# Reading an antibody interface with a mitotic inducer protein phosphatase

The target is a mitotic inducer protein phosphatase from Thermoproteota, or possibly one domain of it: MGGKHGKYVYVKRGDGWYVKVRVFKNRPQDSPEKYLVVGPKRREAPITFQVLEEEDLPEEARRALYLV

The starting binder is an antibody Fv: VH: QVQLVQSGAEVKKPGASVKVSCKASGYNITNYAINWMRQAPGQGLEWMGWIFLFLDLTKYADKFQGRVTFTLDTSISTAYMELSRLRSDDTAVYYCARKKRGTYGLAYWGQGTLVTVSS VL: DVVMTQSPLSLPVTLGQPASISCRSSQSVVGFAGITYLHWYLQKPGQSPQLLIYKASNRASGVPDRFSGSGSGTDFTLKISRVEAEDVGVYYCMQGLHSPHTFGQGTKLEIK

The site has a hydrophobic patch formed by target Val9, Val23 and Leu52, an acidic stretch from Glu53 to Asp56, and a helical face carrying Arg62, Arg63 and Tyr66. VH CDR-H2 covers the patch, CDR-H3 meets the acidic stretch, and VL CDR-L1 lies against the helical face. Binder residues are marked VH or VL and numbered sequentially along each chain.

All structures and outcomes here are computed predictions, with no experimental check. Each variant is built on the baseline, the best design so far, and its replacements are carried forward only if it ranks higher.

## 1. VH L55I

Does moving a side-chain branch in CDR-H2, with VH L55I, matter? Predicted affinity increases, and the variant becomes the baseline. Both isomers rest on target Val23 and Leu52. Elsewhere, VH Asp56 gains contacts with target Lys25 and Gln29, and VH Lys59 forms a salt bridge with target Glu60, while VH Phe54 leaves target Leu52. Isoleucine, branched nearer the backbone, may seat the loop better.

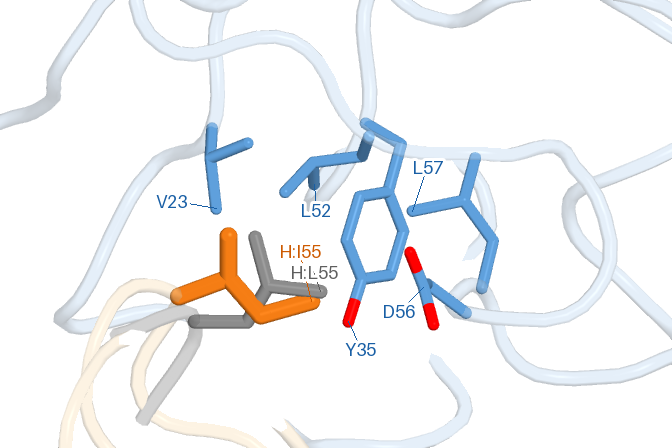
VH L55I, with the old side chain gray, the new one orange, and target Val23, Tyr35, Leu52, Asp56 and Leu57 blue. Here and below, any dashes link polar atoms that lie close in one sampled model; only those that persist from model to model count as bonds in the text.

## 2. VH G102A and VL G96I

What happens when VH G102A and VL G96I give side chains to glycines in CDR-H3 and CDR-L3? The variant ranks far lower and has no reliable binding pose. In the baseline, the VH Gly102 backbone hydrogen-bonds to target Glu53, and VL Gly96 just grazes target Arg62. Either replacement could crowd the interface or restrict its loop.

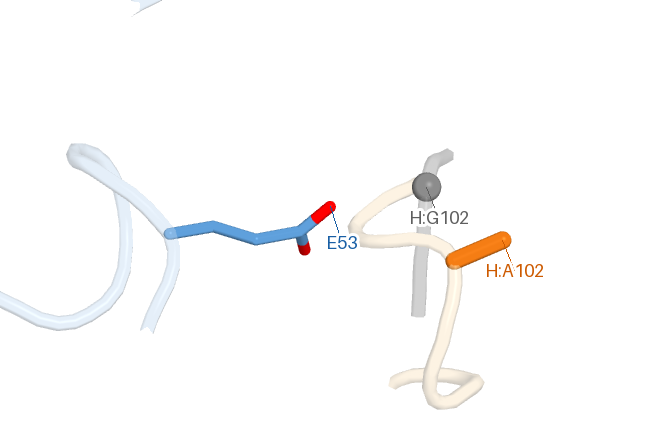
VH G102A beside target Glu53, overlaid on the baseline pose.

## 3. VL Y37N

How does CDR-L1 respond when VL Y37N trades a ring for a small amide? Predicted affinity decreases sharply. The tyrosine hydrogen-bonds to target Glu54 and lies against Glu55 and Arg62, whereas asparagine makes no lasting contact. It can form hydrogen bonds too, but probably lacks the reach and packing surface needed here.

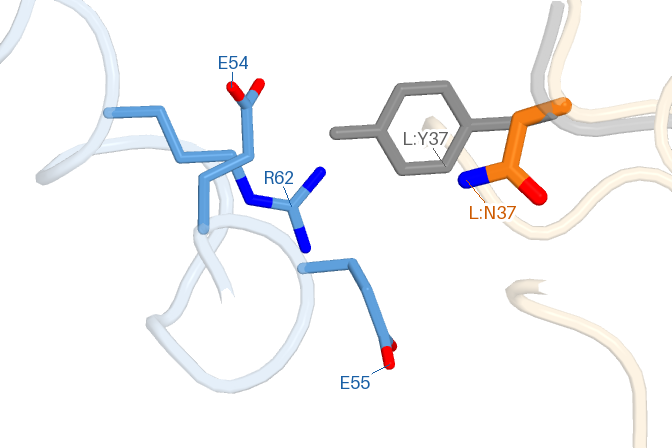
VL Y37N with target Glu54, Glu55 and Arg62.

## 4. VH D56L and VL L97Y

What if VH D56L removes a charge from CDR-H2 while VL L97Y adds a ring to CDR-L3? The pair is predicted to be strongly deleterious. VH Asp56 touches target Lys25, bonds through its backbone to Gln29 and forms a salt bridge with Lys34; leucine holds none of these. VL Tyr97 keeps the backbone bond to target Arg62, adds packing there and engages Glu54. The pose shifts, however, and VH Phe54 loses target Lys7 and Val9. The missing charge is a plausible cause, though it is not isolated.

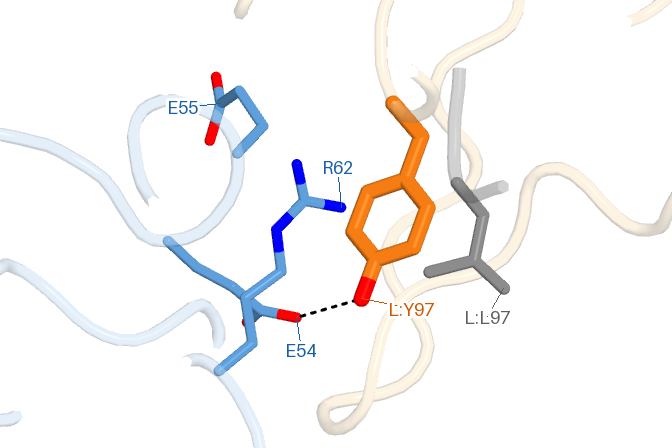
VL L97Y with target Glu54, Glu55 and Arg62.

## 5. VH K99L and VL F32P

How does VH K99L in CDR-H3 fare alongside VL F32P in CDR-L1? Together they are predicted to weaken binding greatly, leaving the pose uncertain. VH Lys99 pairs with target Glu53, Glu55 and Asp56, and VL Phe32 covers target Arg62, Arg63 and Tyr66. Charge pairing and aromatic packing disappear at once, so this variant alone cannot say which matters more.

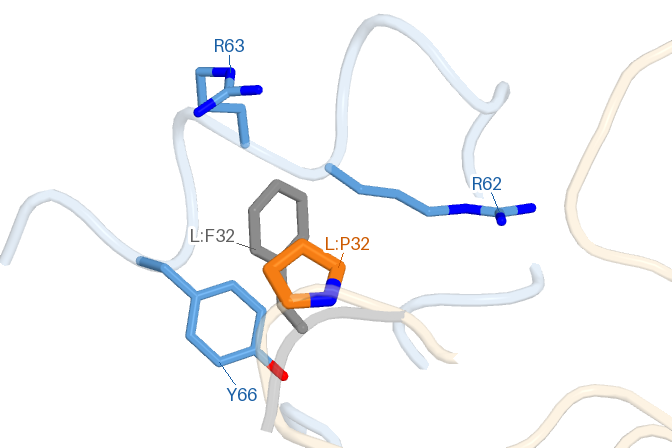
VL F32P, overlaid on the baseline pose, with target Arg62, Arg63 and Tyr66.

## 6. VH F52N and VL L97Y

What comes of pairing VL L97Y with VH F52N in CDR-H2? The modelled interface deteriorates severely, and no dependable pose emerges. In the baseline, VH Phe52 sits against target Leu52 and Asp56, and the VL Leu97 backbone bonds to target Arg62. A polar amide may be a poor partner for the target leucine, but the VL tyrosine could also contribute.

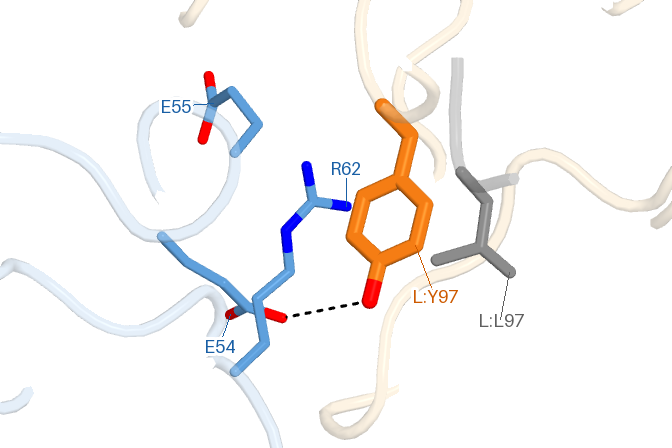
VL L97Y near target Glu54, Glu55 and Arg62.

## 7. VH D56R

What does reversing a CDR-H2 charge with VH D56R do? Predicted affinity decreases steeply, and the Fv cannot be placed with confidence. Aspartate complements target Lys25 and Lys34, which arginine would be expected to repel. Taken with the earlier leucine variant, this suggests that the position favors an acid.

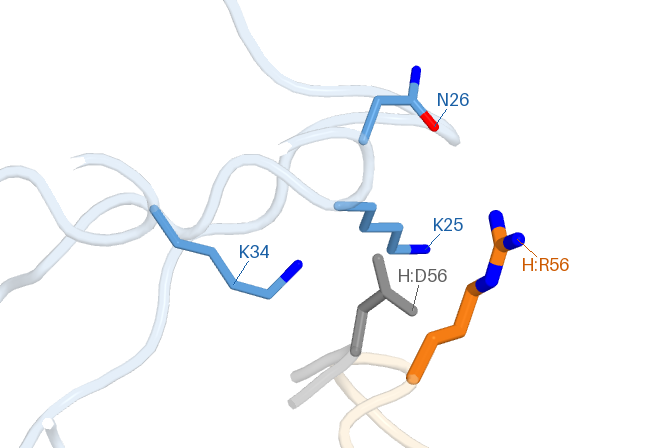
VH D56R with target Lys25, Asn26 and Lys34.

## 8. VH Y104H

Does the kind of ring matter in CDR-H3, as VH Y104H tests? This variant ranks much lower, with no trustworthy pose. Tyrosine lies along target Glu53, Glu54 and Glu55, whose side chains offer carbon surface as well as charge. The smaller, more polar histidine may cover that surface poorly.

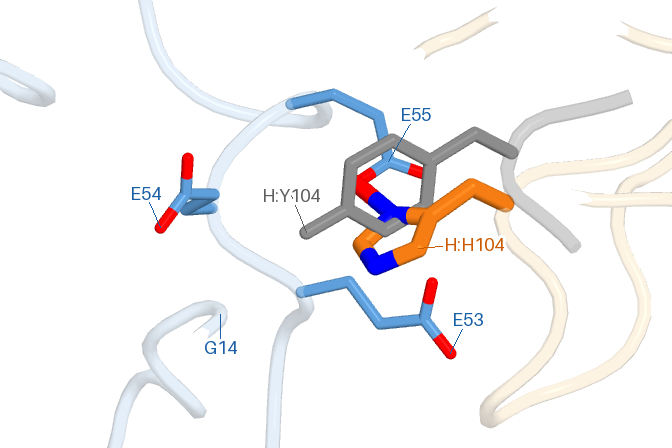
VH Y104H with target Gly14, Glu53, Glu54 and Glu55.

## 9. VL I35V and VL H101F

What follows when VL I35V trims CDR-L1 and VL H101F makes CDR-L3 more hydrophobic? The combination is predicted to be highly deleterious, and its pose is unresolved. VL Ile35 leans on target Gly14, while VL His101 has no consistent target partner. Such sparse contacts do not explain so large an effect.

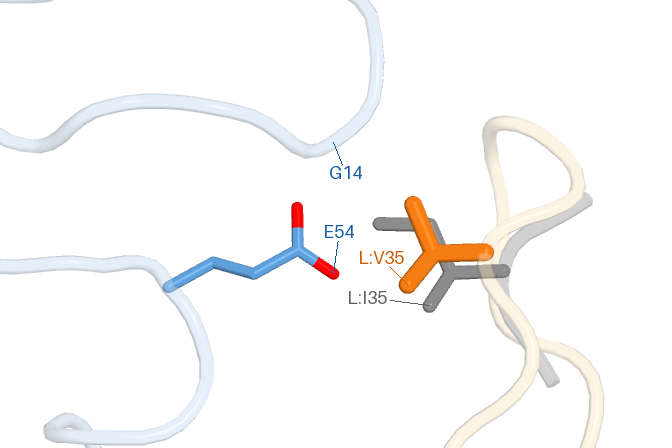
VL I35V with target Gly14 and Glu54.

## 10. VH F52L and VH F54L

How does CDR-H2 fare when VH F52L and F54L exchange rings for leucines? The modelled interface improves, and both replacements join the baseline. VH Leu52 still meets target Leu52 and Asp56. VH Leu54 loses a backbone bond to target Lys7, but stays against Lys7, Val9 and Gln50 and adds target Leu52. Nearby, VH Asn31, Trp50 and Ile55 gain target Gln50, Asp56 and Val9, respectively, although VL Tyr37 leaves target Arg62. Smaller hydrophobic groups may let the loop settle closer, but neither replacement can be credited alone.

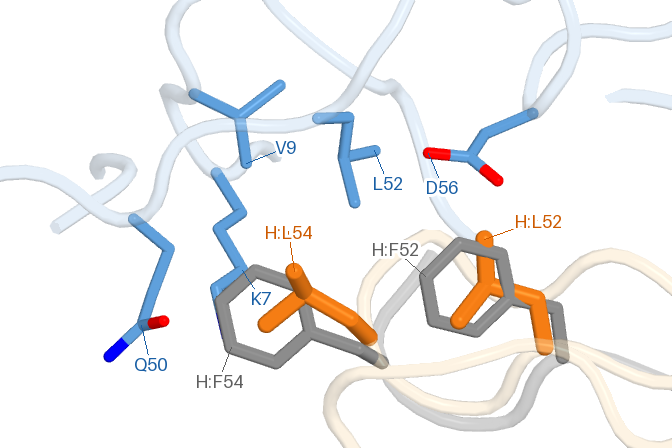
VH F52L and F54L with target Lys7, Val9, Gln50, Leu52 and Asp56.

## 11. VH L57N

What if VH L57N makes a CDR-H2 side chain polar at roughly the same size? Binding is predicted to weaken greatly, and the variant finds no convincing pose. Leucine rests on the nonpolar ring of target Pro58. An amide there would probably shed water without gaining a hydrogen bond in return.

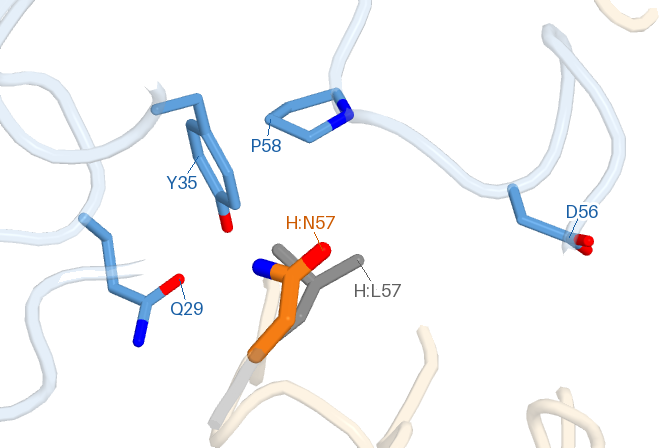
VH L57N, overlaid on the baseline pose, with target Gln29, Tyr35, Asp56 and Pro58.

## 12. VH T58H

What is the effect of a ring at the next CDR-H2 position, through VH T58H? Predicted affinity decreases substantially. Histidine retains threonine's backbone bond to target Gln29 and adds packing against it. Yet VH Leu52 loses target Asp56, VH Ile55 stops packing against target Tyr35, and the salt bridge from VH Asp56 to target Lys34 breaks. The local gain seems to come at the expense of the surrounding loop.

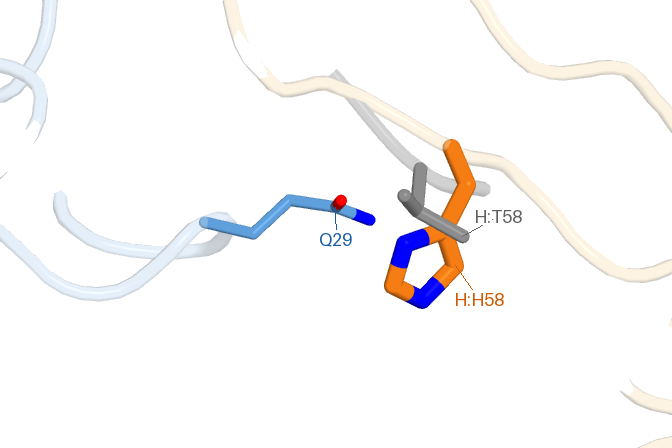
VH T58H beside target Gln29.

## 13. VH K99Y and VL A33Y

How does the interface take new tyrosines, from VH K99Y in CDR-H3 and VL A33Y in CDR-L1? The variant ranks far below the baseline, and its placement is unreliable. VH Lys99 forms salt bridges with target Glu53 and Asp56, while VL Ala33 nestles against target Gly14, Asp15 and Tyr66. Lost charge, crowding or both could be responsible.

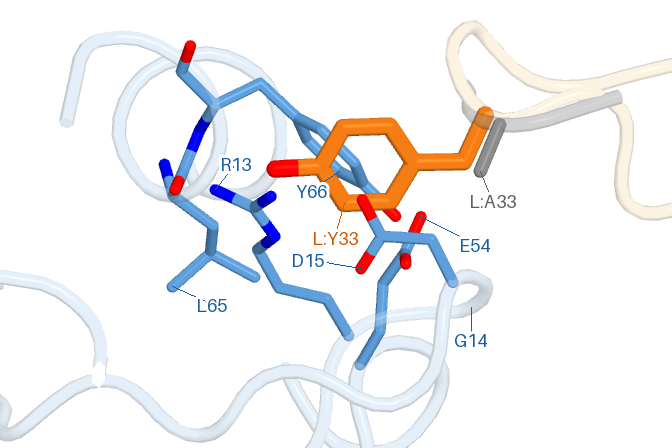
VL A33Y, overlaid on the baseline pose, with target residues including Gly14, Asp15 and Tyr66.

## 14. VH T58I

What does VH T58I, a hydrophobic replacement in CDR-H2, bring? It is predicted to be beneficial and enters the baseline. The backbone bond to target Gln29 persists, and VL Tyr37 loses its hydrogen bond to target Glu54, so the contacts do not explain the gain. Isoleucine shares threonine's beta-branching, which histidine lacks, and this may support the local backbone shape.

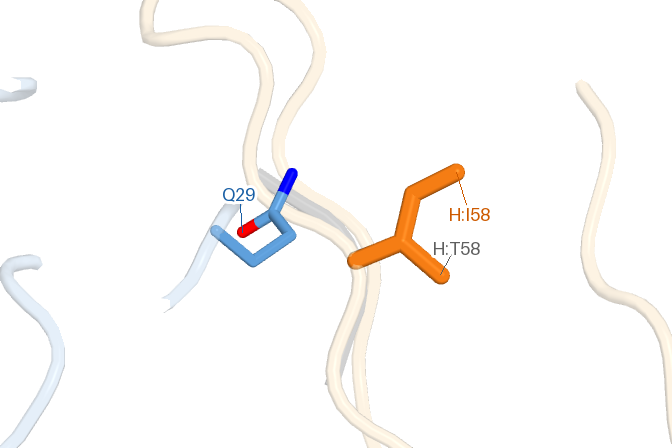
VH T58I beside target Gln29.

## 15. VH G102N

What happens when VH G102N puts an amide on the CDR-H3 glycine? Predicted affinity decreases. Asparagine keeps the backbone bond to target Glu53 and adds a hydrogen bond to Lys12. Other polar contacts appear too, but VH Ile55 loses its backbone bond to target Tyr35 and its packing against target Leu57. A looser fit at CDR-H2 may outweigh the additions.

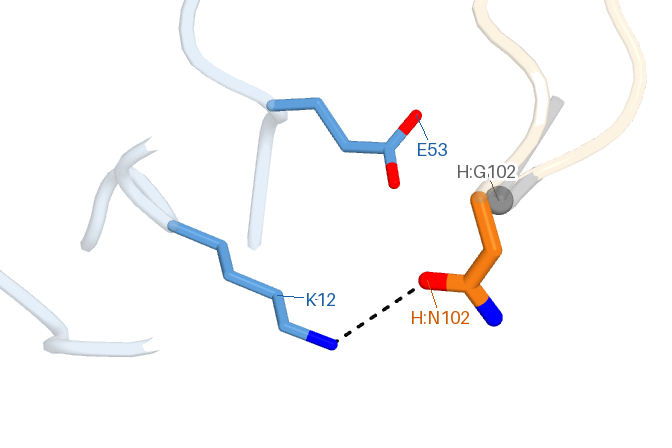
VH G102N with target Lys12 and Glu53.

## 16. VH L52V

Where does shrinking a CDR-H2 side chain further, with VH L52V, lead? The variant ranks lower. Leucine fits against target Leu52 and Asp56, which valine only brushes. Despite some new packing elsewhere, VH Ile55 loses target Val9 and VH Asp56 loses its backbone bond to target Gln29. Valine appears too short to fill this space.

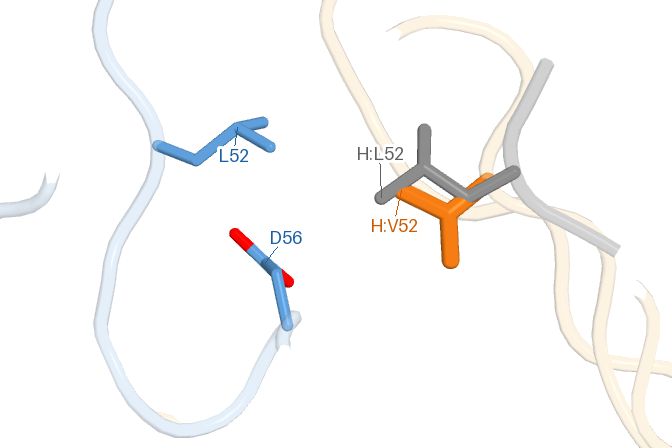
VH L52V with target Leu52 and Asp56.

## 17. VL F32P

What does VL F32P do to CDR-L1 on its own? It is predicted to be roughly neutral, and the baseline keeps phenylalanine. Proline retains target Tyr66 but gives up Arg62 and Arg63, while VL Tyr37 regains target Glu54 and Arg62, perhaps compensating. This points to VH K99L as the likelier cause of the loss in variant 5, although the baselines differ.

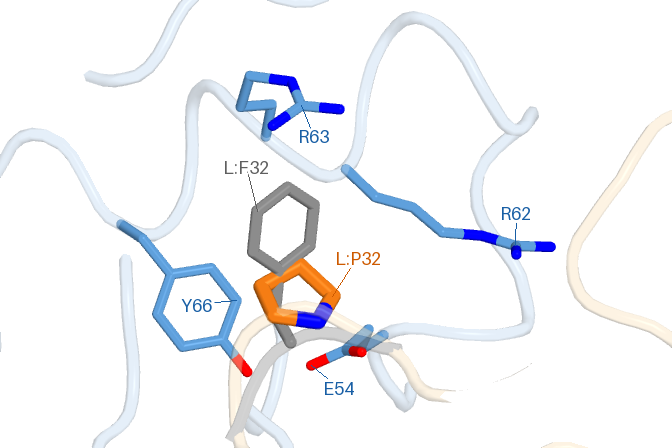
VL F32P with target Glu54, Arg62, Arg63 and Tyr66.

## 18. VH I55L

With its CDR-H2 neighbors changed, how does a return to leucine through VH I55L fare? The modelled interface deteriorates sharply. Isoleucine now touches target Val9, Val23, Tyr35, Leu52 and Leu57. Leucine loses target Val9 and Leu57, and its backbone bond moves from Tyr35 to Lys34. VH Leu52, Leu54 and Asp56 also lose contacts, again suggesting that isoleucine positions the whole loop.

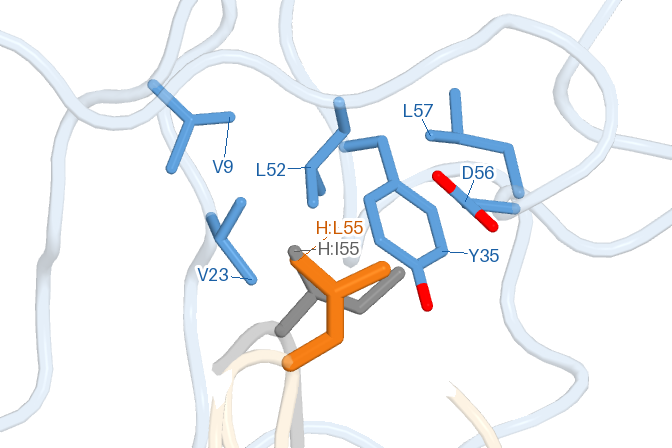
VH I55L with target Val9, Val23, Tyr35, Leu52, Asp56 and Leu57.

## What the target wants from a binder

Variant 14 is the best overall, ranking far higher than the start with a confidently predicted interface. It carries VH F52L, F54L, L55I and T58I: VH: QVQLVQSGAEVKKPGASVKVSCKASGYNITNYAINWMRQAPGQGLEWMGWILLLIDLIKYADKFQGRVTFTLDTSISTAYMELSRLRSDDTAVYYCARKKRGTYGLAYWGQGTLVTVSS VL: DVVMTQSPLSLPVTLGQPASISCRSSQSVVGFAGITYLHWYLQKPGQSPQLLIYKASNRASGVPDRFSGSGSGTDFTLKISRVEAEDVGVYYCMQGLHSPHTFGQGTKLEIK

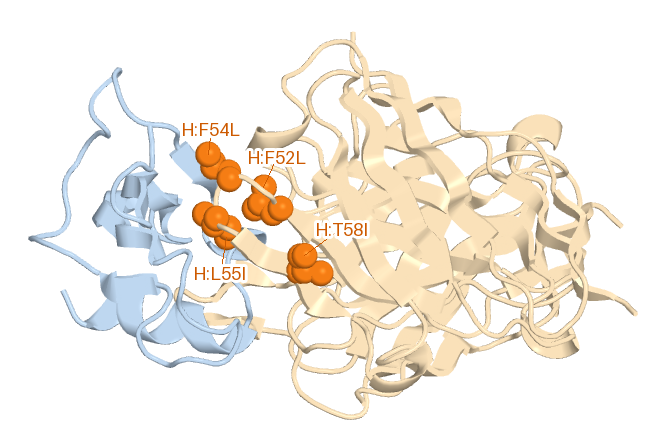
The final complex, with the target pale blue, the binder pale orange and the side chains that differ from the start as orange spheres.

Around the hydrophobic patch, the predictions favor closely fitted aliphatic side chains in CDR-H2. VH Ile55 is central, VH Leu52 and Leu54 are preferred as a pair to phenylalanines, and VH Leu57 covers target Pro58. At VH position 58, isoleucine ranks above threonine, and histidine far below it.

The charged surfaces appear to want opposite charges and broad rings. VH Asp56 suits target Lys25 and Lys34. VH Lys99 suits the acidic stretch, though that evidence comes from paired replacements. VH Tyr104 and VL Tyr37 both lie against target Glu55 and are strongly favored over the smaller residues tried. VL Phe32, on the helical face, seems more negotiable.

The predictions argue against polar residues at the hydrophobic CDR-H2 contacts, shortening VH Leu52 to valine, removing or reversing the matched charges, and adding a side chain at VH Gly102. They favor preserving the fit of the whole CDR-H2 loop over gaining an isolated contact.